Student: What is the target, and how does the starting design sit on it?

Target, a proteinase inhibitor from Acorus calamus: MVDCGGKLEWPELVGVKVDVATLIIERENPHVKAAWIPCGRFRFPECCCNRVYLEFSADSTVCKIPRVG

Starting design, a 92-residue minibinder: SAEEEIEKIINRFEKGINKAKSLDERMKIYTKIFEEIMKVVEKNGVSAEEVERILDKFVKRMEKKGSKMAAEILEKLKNGIVFQVEALEAAS

Folding the sequences together gives this model.
């Protein structure tokens, strides 16, 4: 869908602490900014090449595969 | 006003992050703050543009005060809140 250059999804980050996941994502794709939202609240159309959702749970871990858009 | 309500939430957010002893404590605060700001936005009918303006103002205020960690966290939460409001507007 979105071909924005670089890595576009991070399945390996599910279960990783959200702050660590943010650092990894921004290092691996310097064109994106993290957007933190609580788990299970939203479904999104892919919008933008410069944004990655990090869905986080109460124990600070990522609960869904982070993807560009 | 919506902005005053958000300011009270932001002030509590900043103090709570500074007192938190672990990431887990901080993340519980982040979840609460996200939901509280969303309630204010929904109650007052705040547009995605307006909520971004308000939250950007508080992010910059925290940066000027030297609260860099709190400002970075609010930036990430702001991005999530704005995107959610945009999605709701597009769905209506």
């Amino acid at each position: 869908m979105v071909d924005c250059g670089g890595k576009l999804e991070w399945p390996e980050l599910v279960g990783v602490k959200v702050d660590v996941a943010t650092l990894i994502i921004e290092r691996e794709n310097p064109h994106v900014k993290a957007a933190w939202i609580p788990c299970g609240r939203f479904r999104f159309p892919e919008c933008c090449c410069n944004r990655v959702y990090l869905e986080f749970s109460a124990d600070s871990t990522v609960c869904k595969i982070p993807r560009v858009g | 006003s919506a902005e005053e309500e958000i300011e009270k939430i932001i002030n509590r957010f900043e103090k709570g992050i500074n007192k938190a002893k672990s990431l887990d404590e901080r993340m519980k605060i982040y979840t609460k703050i996200f939901e509280e700001i969303m309630k204010v936005v929904e109650k007052n009918g705040v547009s995605a543009e307006e909520v971004e303006r308000i939250l950007d103002k508080f992010v910059k205020r925290m940066e000027k005060k030297g609260s860099k960690m709190a400002a970075e966290i609010l930036e990430k939460l702001k991005n999530g809140i704005v995107f959610q409001v945009e999605a709701l507007e597009a769905a209506s």

Tutor: Every structure and outcome here is computed, not measured. The binder uses its second helix (positions 23 to 35 at the interface) and its fourth (the 70s and 80s). Both meet the target's strand around Trp36, with salt bridges nearby.

Student: Binder Phe34 touches target Ile37 and Pro38, Leu77 touches target Phe56, and Glu86 pairs with target Arg51. How's binding affected by Phe34→Tyr + Leu77→Glu + Glu86→Pro?

Tutor: Negatively, in the prediction. Tyr34 keeps its partners, but Glu77 and Pro86 have none. Proline may also distort helix 4, which loses hydrogen bonds to the target's backbone.

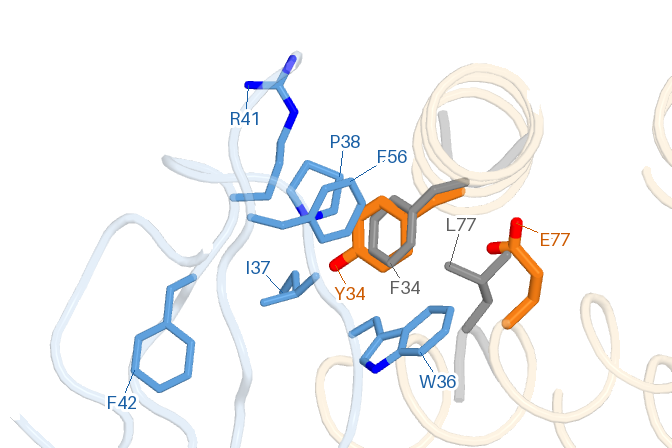
Phe34→Tyr and Leu77→Glu near target Ile37, Pro38 and Phe56, with old side chains gray, new ones orange and target residues blue. Here and below, any dashes link polar atoms that lie close in one sampled model; the text follows the consensus of the predictions, so the two can differ.

Student: Leu23 touches target Asp19 and Ser60, Tyr30 has no steady partner, Asn79 hydrogen-bonds to target Ala34's backbone, and Gln84 touches target Phe42. Does Leu23→Phe + Tyr30→Lys + Asn79→Met + Gln84→Asn retain, exceed or fall short of the starting binding?

Tutor: It is predicted to fall far short. No reliable pose emerges, so contacts cannot explain why.

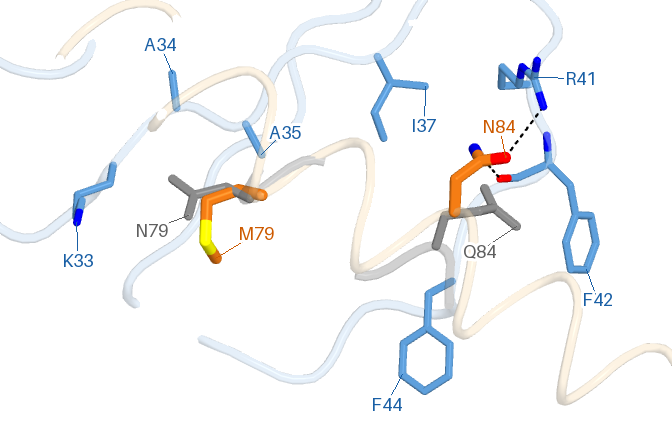
Gln84→Asn and Asn79→Met near target Ala34, Ala35 and Phe42.

Student: Is Tyr30→Val + Leu77→Tyr + Gln84→Tyr, revisiting the neighbors of target Phe56 and Phe42, expected to enhance or reduce affinity?

Tutor: Expected to reduce it greatly. The binder's placement is uncertain, and no single substitution can be blamed.

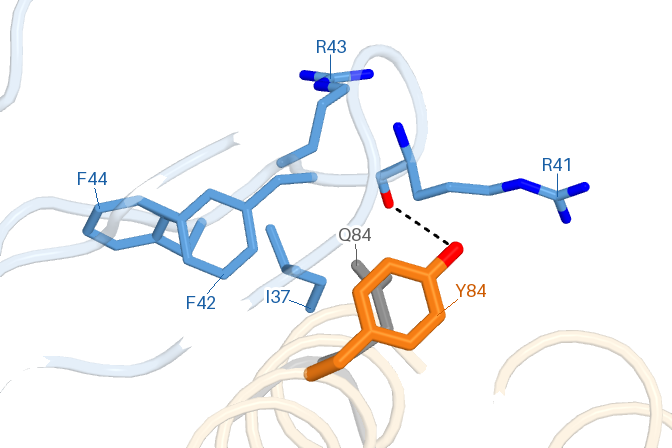
Gln84→Tyr near target Ile37, Phe42 and Phe44.

Student: Thr31 grazes target Pro38 and Phe56. Lys76 pairs with target Glu26, lies against Ala34 and Trp36, and shares a backbone hydrogen bond with Trp36. What does Thr31→Ser + Lys76→Val do?

Tutor: Predicted binding drops sharply, with no dependable pose. Valine cannot make that salt bridge, which may contribute.

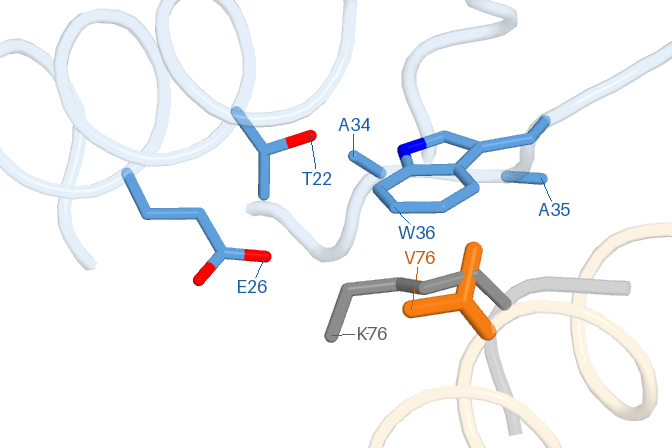
Lys76→Val near target Glu26, Ala34 and Trp36.

Student: Met27 nestles among target Val18, Trp36, Phe56 and Ser60, while Leu23 also meets Ser60 and Leu77 meets Phe56. Does Leu23→Gly + Met27→Gln + Leu77→Arg retain binding?

Tutor: It falls far short in the model, without a trustworthy pose. Removing three hydrophobic side chains plausibly leaves that patch poorly covered.

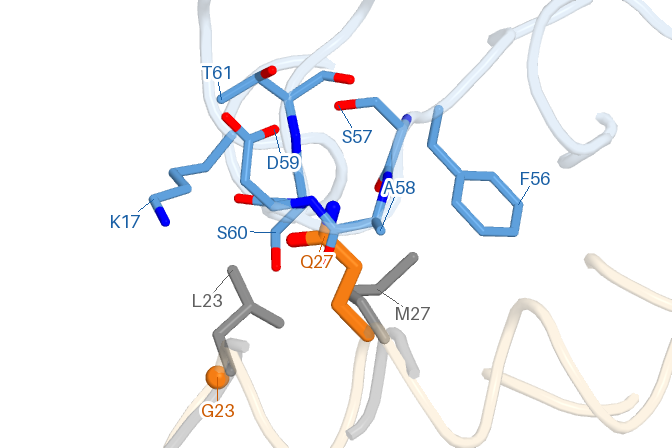
Met27→Gln and Leu23→Gly, overlaid on the earlier pose, near target Lys17, Phe56 and Ser60.

Student: Asp24, Glu35 and Lys76 pair with target Lys17, Arg41 and Glu26, respectively. Is Asp24→Phe + Glu35→Leu + Lys76→Ala enhancing or reducing?

Tutor: Expected to be reducing. Phe24 meets target Asp59, Leu35 meets Arg41 and Phe42, and Ala76 meets Trp36, but this packing apparently cannot replace three salt bridges.

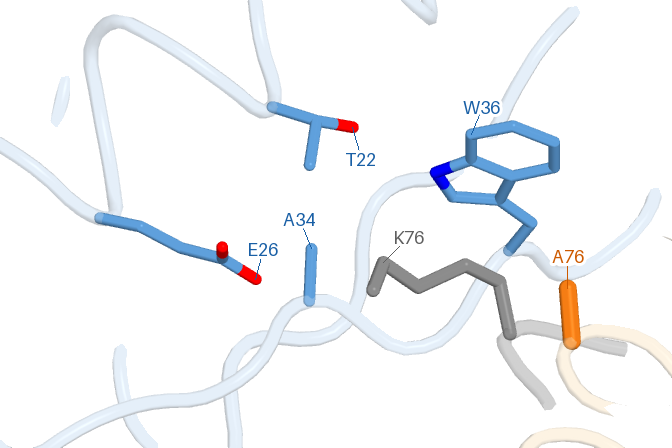
Lys76→Ala near target Glu26, Ala34 and Trp36.

Student: Met69 has no steady partner, Asn79 bonds to target Ala34, and Phe83 touches target Phe44, Arg51, Tyr53 and Gly69. How's binding affected by Met69→Ile + Asn79→Glu + Phe83→Trp?

Tutor: It isn't, really, by prediction, so the starting design remains the current lead. Ile69 stays unengaged, Glu79 trades the hydrogen bond for a salt bridge with target Lys33, and Trp83 meets target Ala35, Arg51 and Tyr53. Gains and losses may cancel.

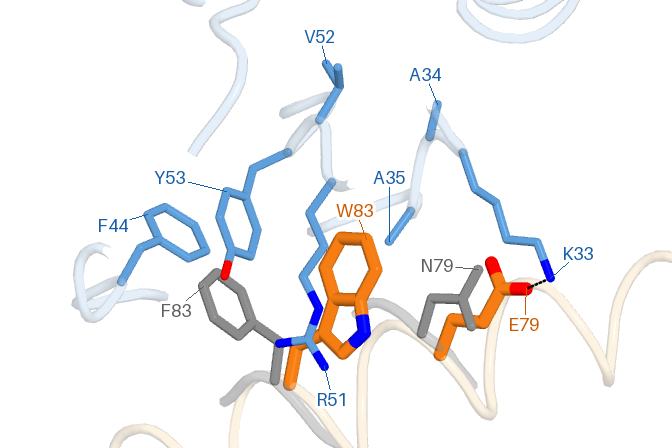
Phe83→Trp and Asn79→Glu near target Lys33, Ala35, Arg51 and Tyr53.

Student: With Lys76 on target Glu26 and Leu77 on target Phe56, does Lys76→Met + Leu77→Phe match the current lead?

Tutor: It is predicted to fall short. Met76 preserves lysine's packing and backbone bond but not its salt bridge, suggesting the charge matters. However, Phe77 also loses target Phe56 and only brushes Trp36.

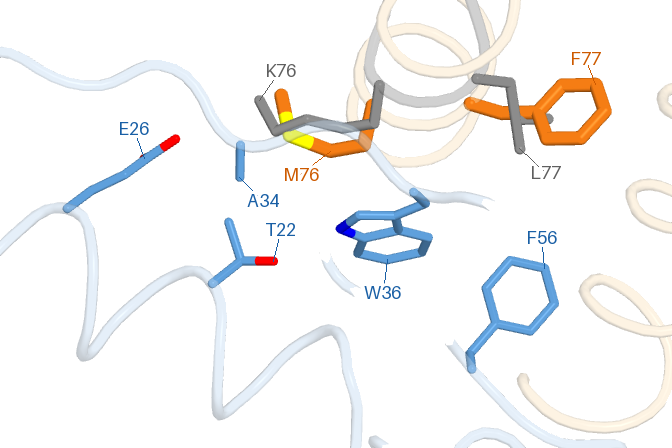
Lys76→Met and Leu77→Phe near target Glu26, Trp36 and Phe56.

Student: Asp24 and Glu35 face target Lys17 and Arg41, while Phe83 and Gln84 touch target aromatics. Is Asp24→Arg + Glu35→Arg + Phe83→Leu + Gln84→Glu enhancing or reducing?

Tutor: Expected to be strongly reducing, with no credible pose. Arginines facing positive charges are a likely problem.

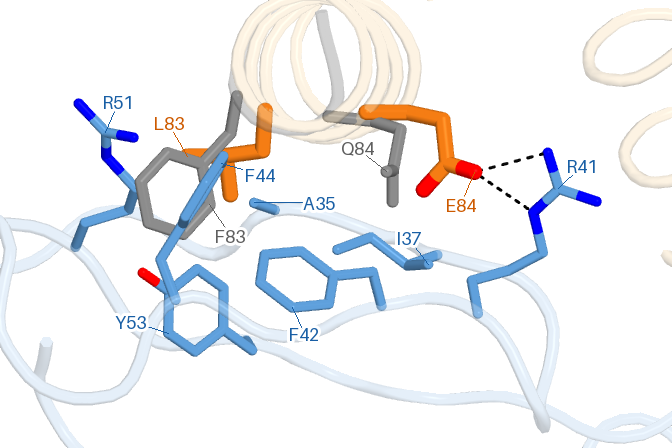
Phe83→Leu and Gln84→Glu near target Phe42, Phe44, Arg51 and Tyr53.

Student: Gly80 skims target Ala35, Trp36 and Ile37, between Lys76 on Glu26 and Gln84 on Phe42. What does Lys76→Gly + Gly80→Trp + Gln84→Phe do?

Tutor: It badly hurts predicted binding. Trp80 reaches target Ile37, Pro38 and Phe42, and Phe84 meets Phe42 and Phe44. But Gly76 keeps only its backbone bond, and binder Phe34 loses Ile37 and Pro38, perhaps crowded out by tryptophan.

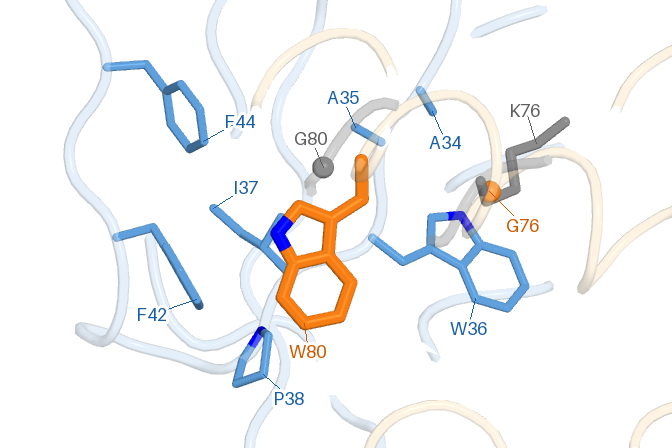
Lys76→Gly and Gly80→Trp near target Trp36, Ile37, Pro38 and Phe42.

Student: Tyr30 lacks a steady partner, and Phe83 lies by target Arg51 and Tyr53. Does Tyr30→His + Phe83→Trp retain, exceed or fall short of the current lead's binding?

Tutor: It far exceeds it in the prediction and becomes the current lead. His30 hydrogen-bonds to target Trp36's backbone and touches Trp36 and Phe56. Trp83 spreads across target Lys33, Ala34, Ala35, Arg51 and Tyr53. Both plausibly fill space better, though Trp83 brought no net gain with its earlier companions.

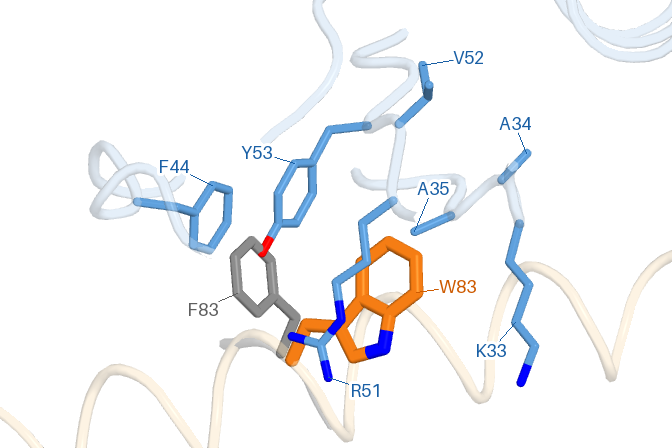
Phe83→Trp near target Lys33, Ala34, Ala35, Arg51 and Tyr53.

Student: His30 now bonds to target Trp36, Glu35 only grazes target Arg41, and Met69 and Glu72 are unengaged. Is His30→Phe + Glu35→Asp + Met69→Ile + Glu72→Tyr enhancing or reducing?

Tutor: Expected to be enhancing, and it becomes the current lead. Phe30 gives up the hydrogen bond but stays against target Trp36 and Phe56, suggesting ring packing suffices. Asp35 pairs with target Arg41, Tyr72 joins Trp36, and Ile69 remains unengaged. The credit cannot be divided.

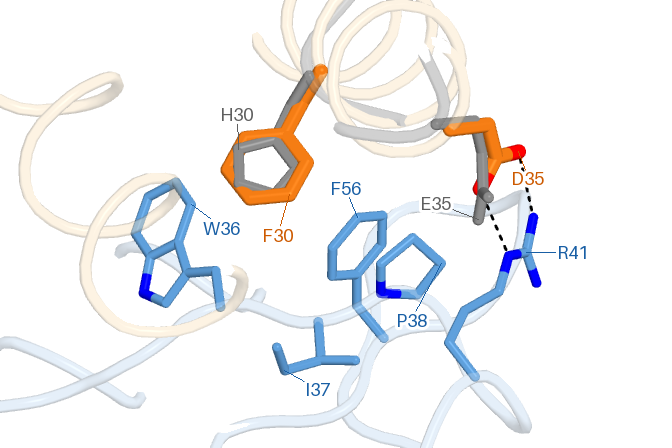
His30→Phe and Glu35→Asp near target Trp36, Arg41 and Phe56.

Student: Asp24 engages target Lys17 and Ser60, Phe34 touches target Ile37, Pro38 and Arg41, and Gly80 skims the strand. How's binding affected by Asp24→Asn + Phe34→His + Gly80→Ala?

Tutor: Positively, by prediction, so this is now the current lead. Asn24 keeps only the Ser60 hydrogen bond, and His34 and Ala80 touch lightly. Binder Trp83 gains target Phe44, and Gln84 gains target Ile37. Alanine may steady helix 4, but the contacts explain the improvement only partly.

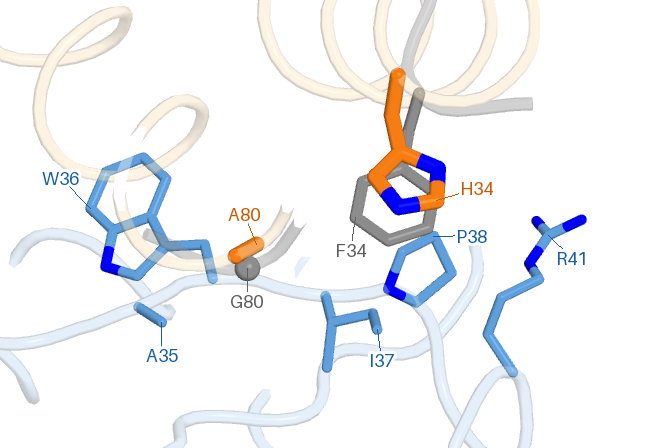
Phe34→His and Gly80→Ala near target Ala35, Trp36, Ile37 and Arg41.

Student: Lys76 still pairs with target Glu26, and Trp83 spans target Lys33 to Ala35, Phe44, Arg51 and Tyr53. Does Lys76→Gln + Trp83→Phe retain binding?

Tutor: It is predicted to fall far short. Gln76 loses the salt bridge and backbone bond, keeping only target Trp36, while Phe83 loses target Lys33, Ala34 and Phe44. Both losses probably count.

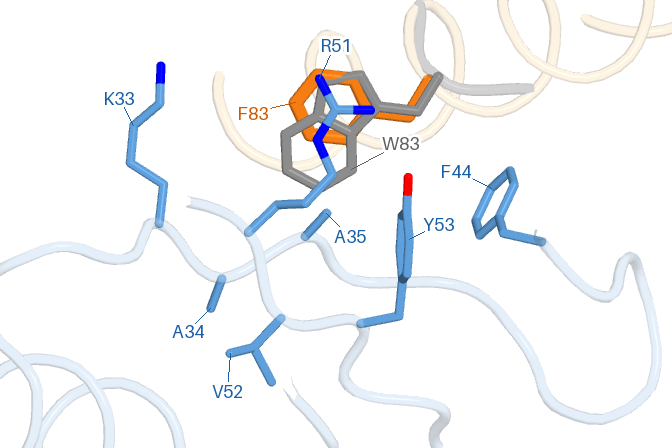
Trp83→Phe near target Lys33, Ala34, Phe44 and Tyr53.

Student: Glu86 pairs with target Arg51, and Ala87 touches target Phe42 and Pro45. Is Glu86→Gln + Ala87→Met enhancing or reducing?

Tutor: Expected to be reducing. Gln86 offers Arg51 only a neutral hydrogen bond. Met87 meets target Phe44 and Pro45, and its bulk may be why binder Leu88 loses target Phe42.

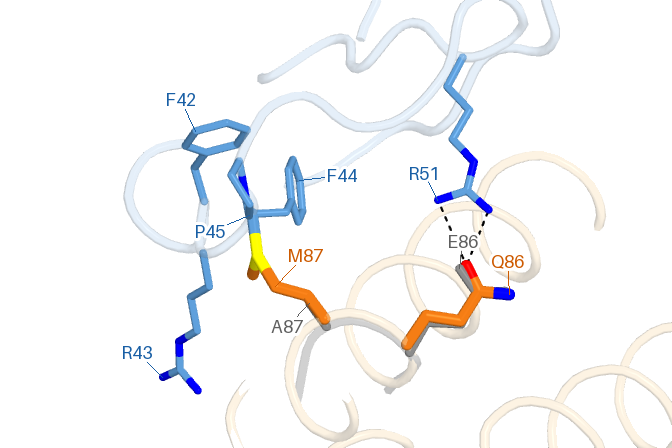
Ala87→Met and Glu86→Gln near target Phe42, Phe44, Pro45 and Arg51.

Student: Leu23 touches target Lys17, Asp19 and Ser60, and Tyr72 rests on target Trp36. What does Leu23→Asp + Tyr72→Val do?

Tutor: Predicted binding suffers greatly. Asp23 makes a backbone hydrogen bond to Ser60 but sits near negative Asp19, probably repelling it. Val72 no longer reaches Trp36.

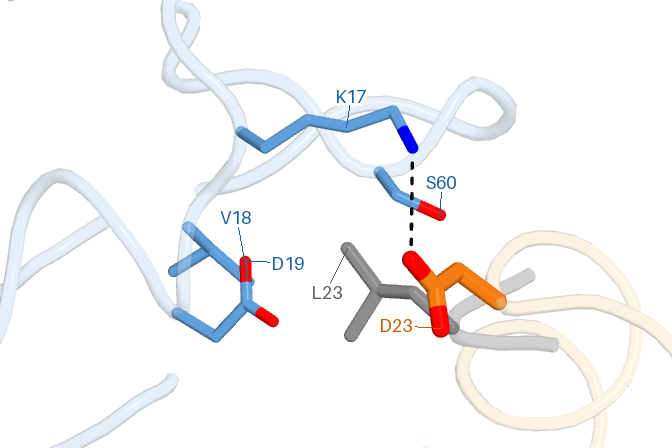
Leu23→Asp near target Lys17, Asp19 and Ser60.

Student: Ala80 skims target Ala35, Trp36 and Phe44, Glu86 pairs with target Arg51, and Leu88 touches target Phe42. Does Ala80→Lys + Glu86→Asp + Leu88→Phe retain binding?

Tutor: It falls far short in the model, with no reliable pose. Lysine may not fit so close to the strand, though any of the three could contribute.

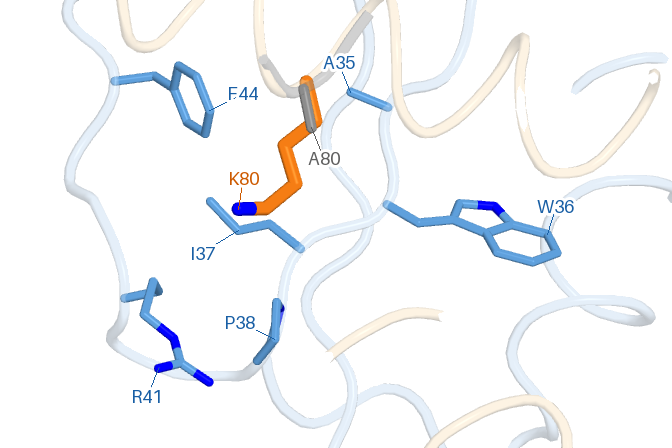
Ala80→Lys, overlaid on the earlier pose, near target Ala35, Trp36 and Phe44.

Student: Which design is best overall?

Tutor: The current lead, carrying Asn24, Phe30, His34, Asp35, Ile69, Tyr72, Ala80 and Trp83. Its interface is confidently modelled, and its predicted binding far exceeds the start's.

Final design: SAEEEIEKIINRFEKGINKAKSLNERMKIFTKIHDEIMKVVEKNGVSAEEVERILDKFVKRMEKKGSKIAAYILEKLKNAIVWQVEALEAAS

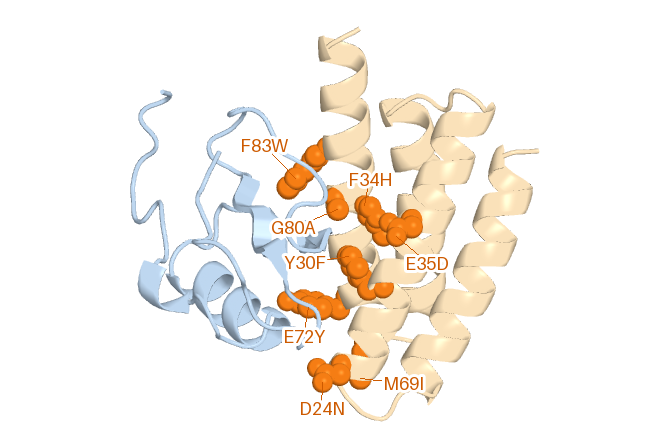
The whole final complex, with target pale blue, binder pale orange and side chains that differ from the start as orange spheres.

Student: So what does this target want from a binder?

Tutor: The predictions favor surrounding target Trp36 with hydrophobic and aromatic side chains: Met27, Phe30, Tyr72 and Ile73, the first two also covering target Phe56. They favor broad Trp83 between the target's Ala35, Phe44 and Tyr53, uncharged Leu23 beside target Asp19, and small residues at 80 and 87.

They also favor complementary charges: Lys76 for target Glu26, Asp35 for target Arg41 and Glu86 for target Arg51. Every design replacing Lys76 fares worse, whereas the salt bridge at 24 appears dispensable.

They disfavor facing like charges, bulk at 80, proline in helix 4 and stripping the hydrophobic patch. Since the substitutions always come in groups, each preference remains an inference.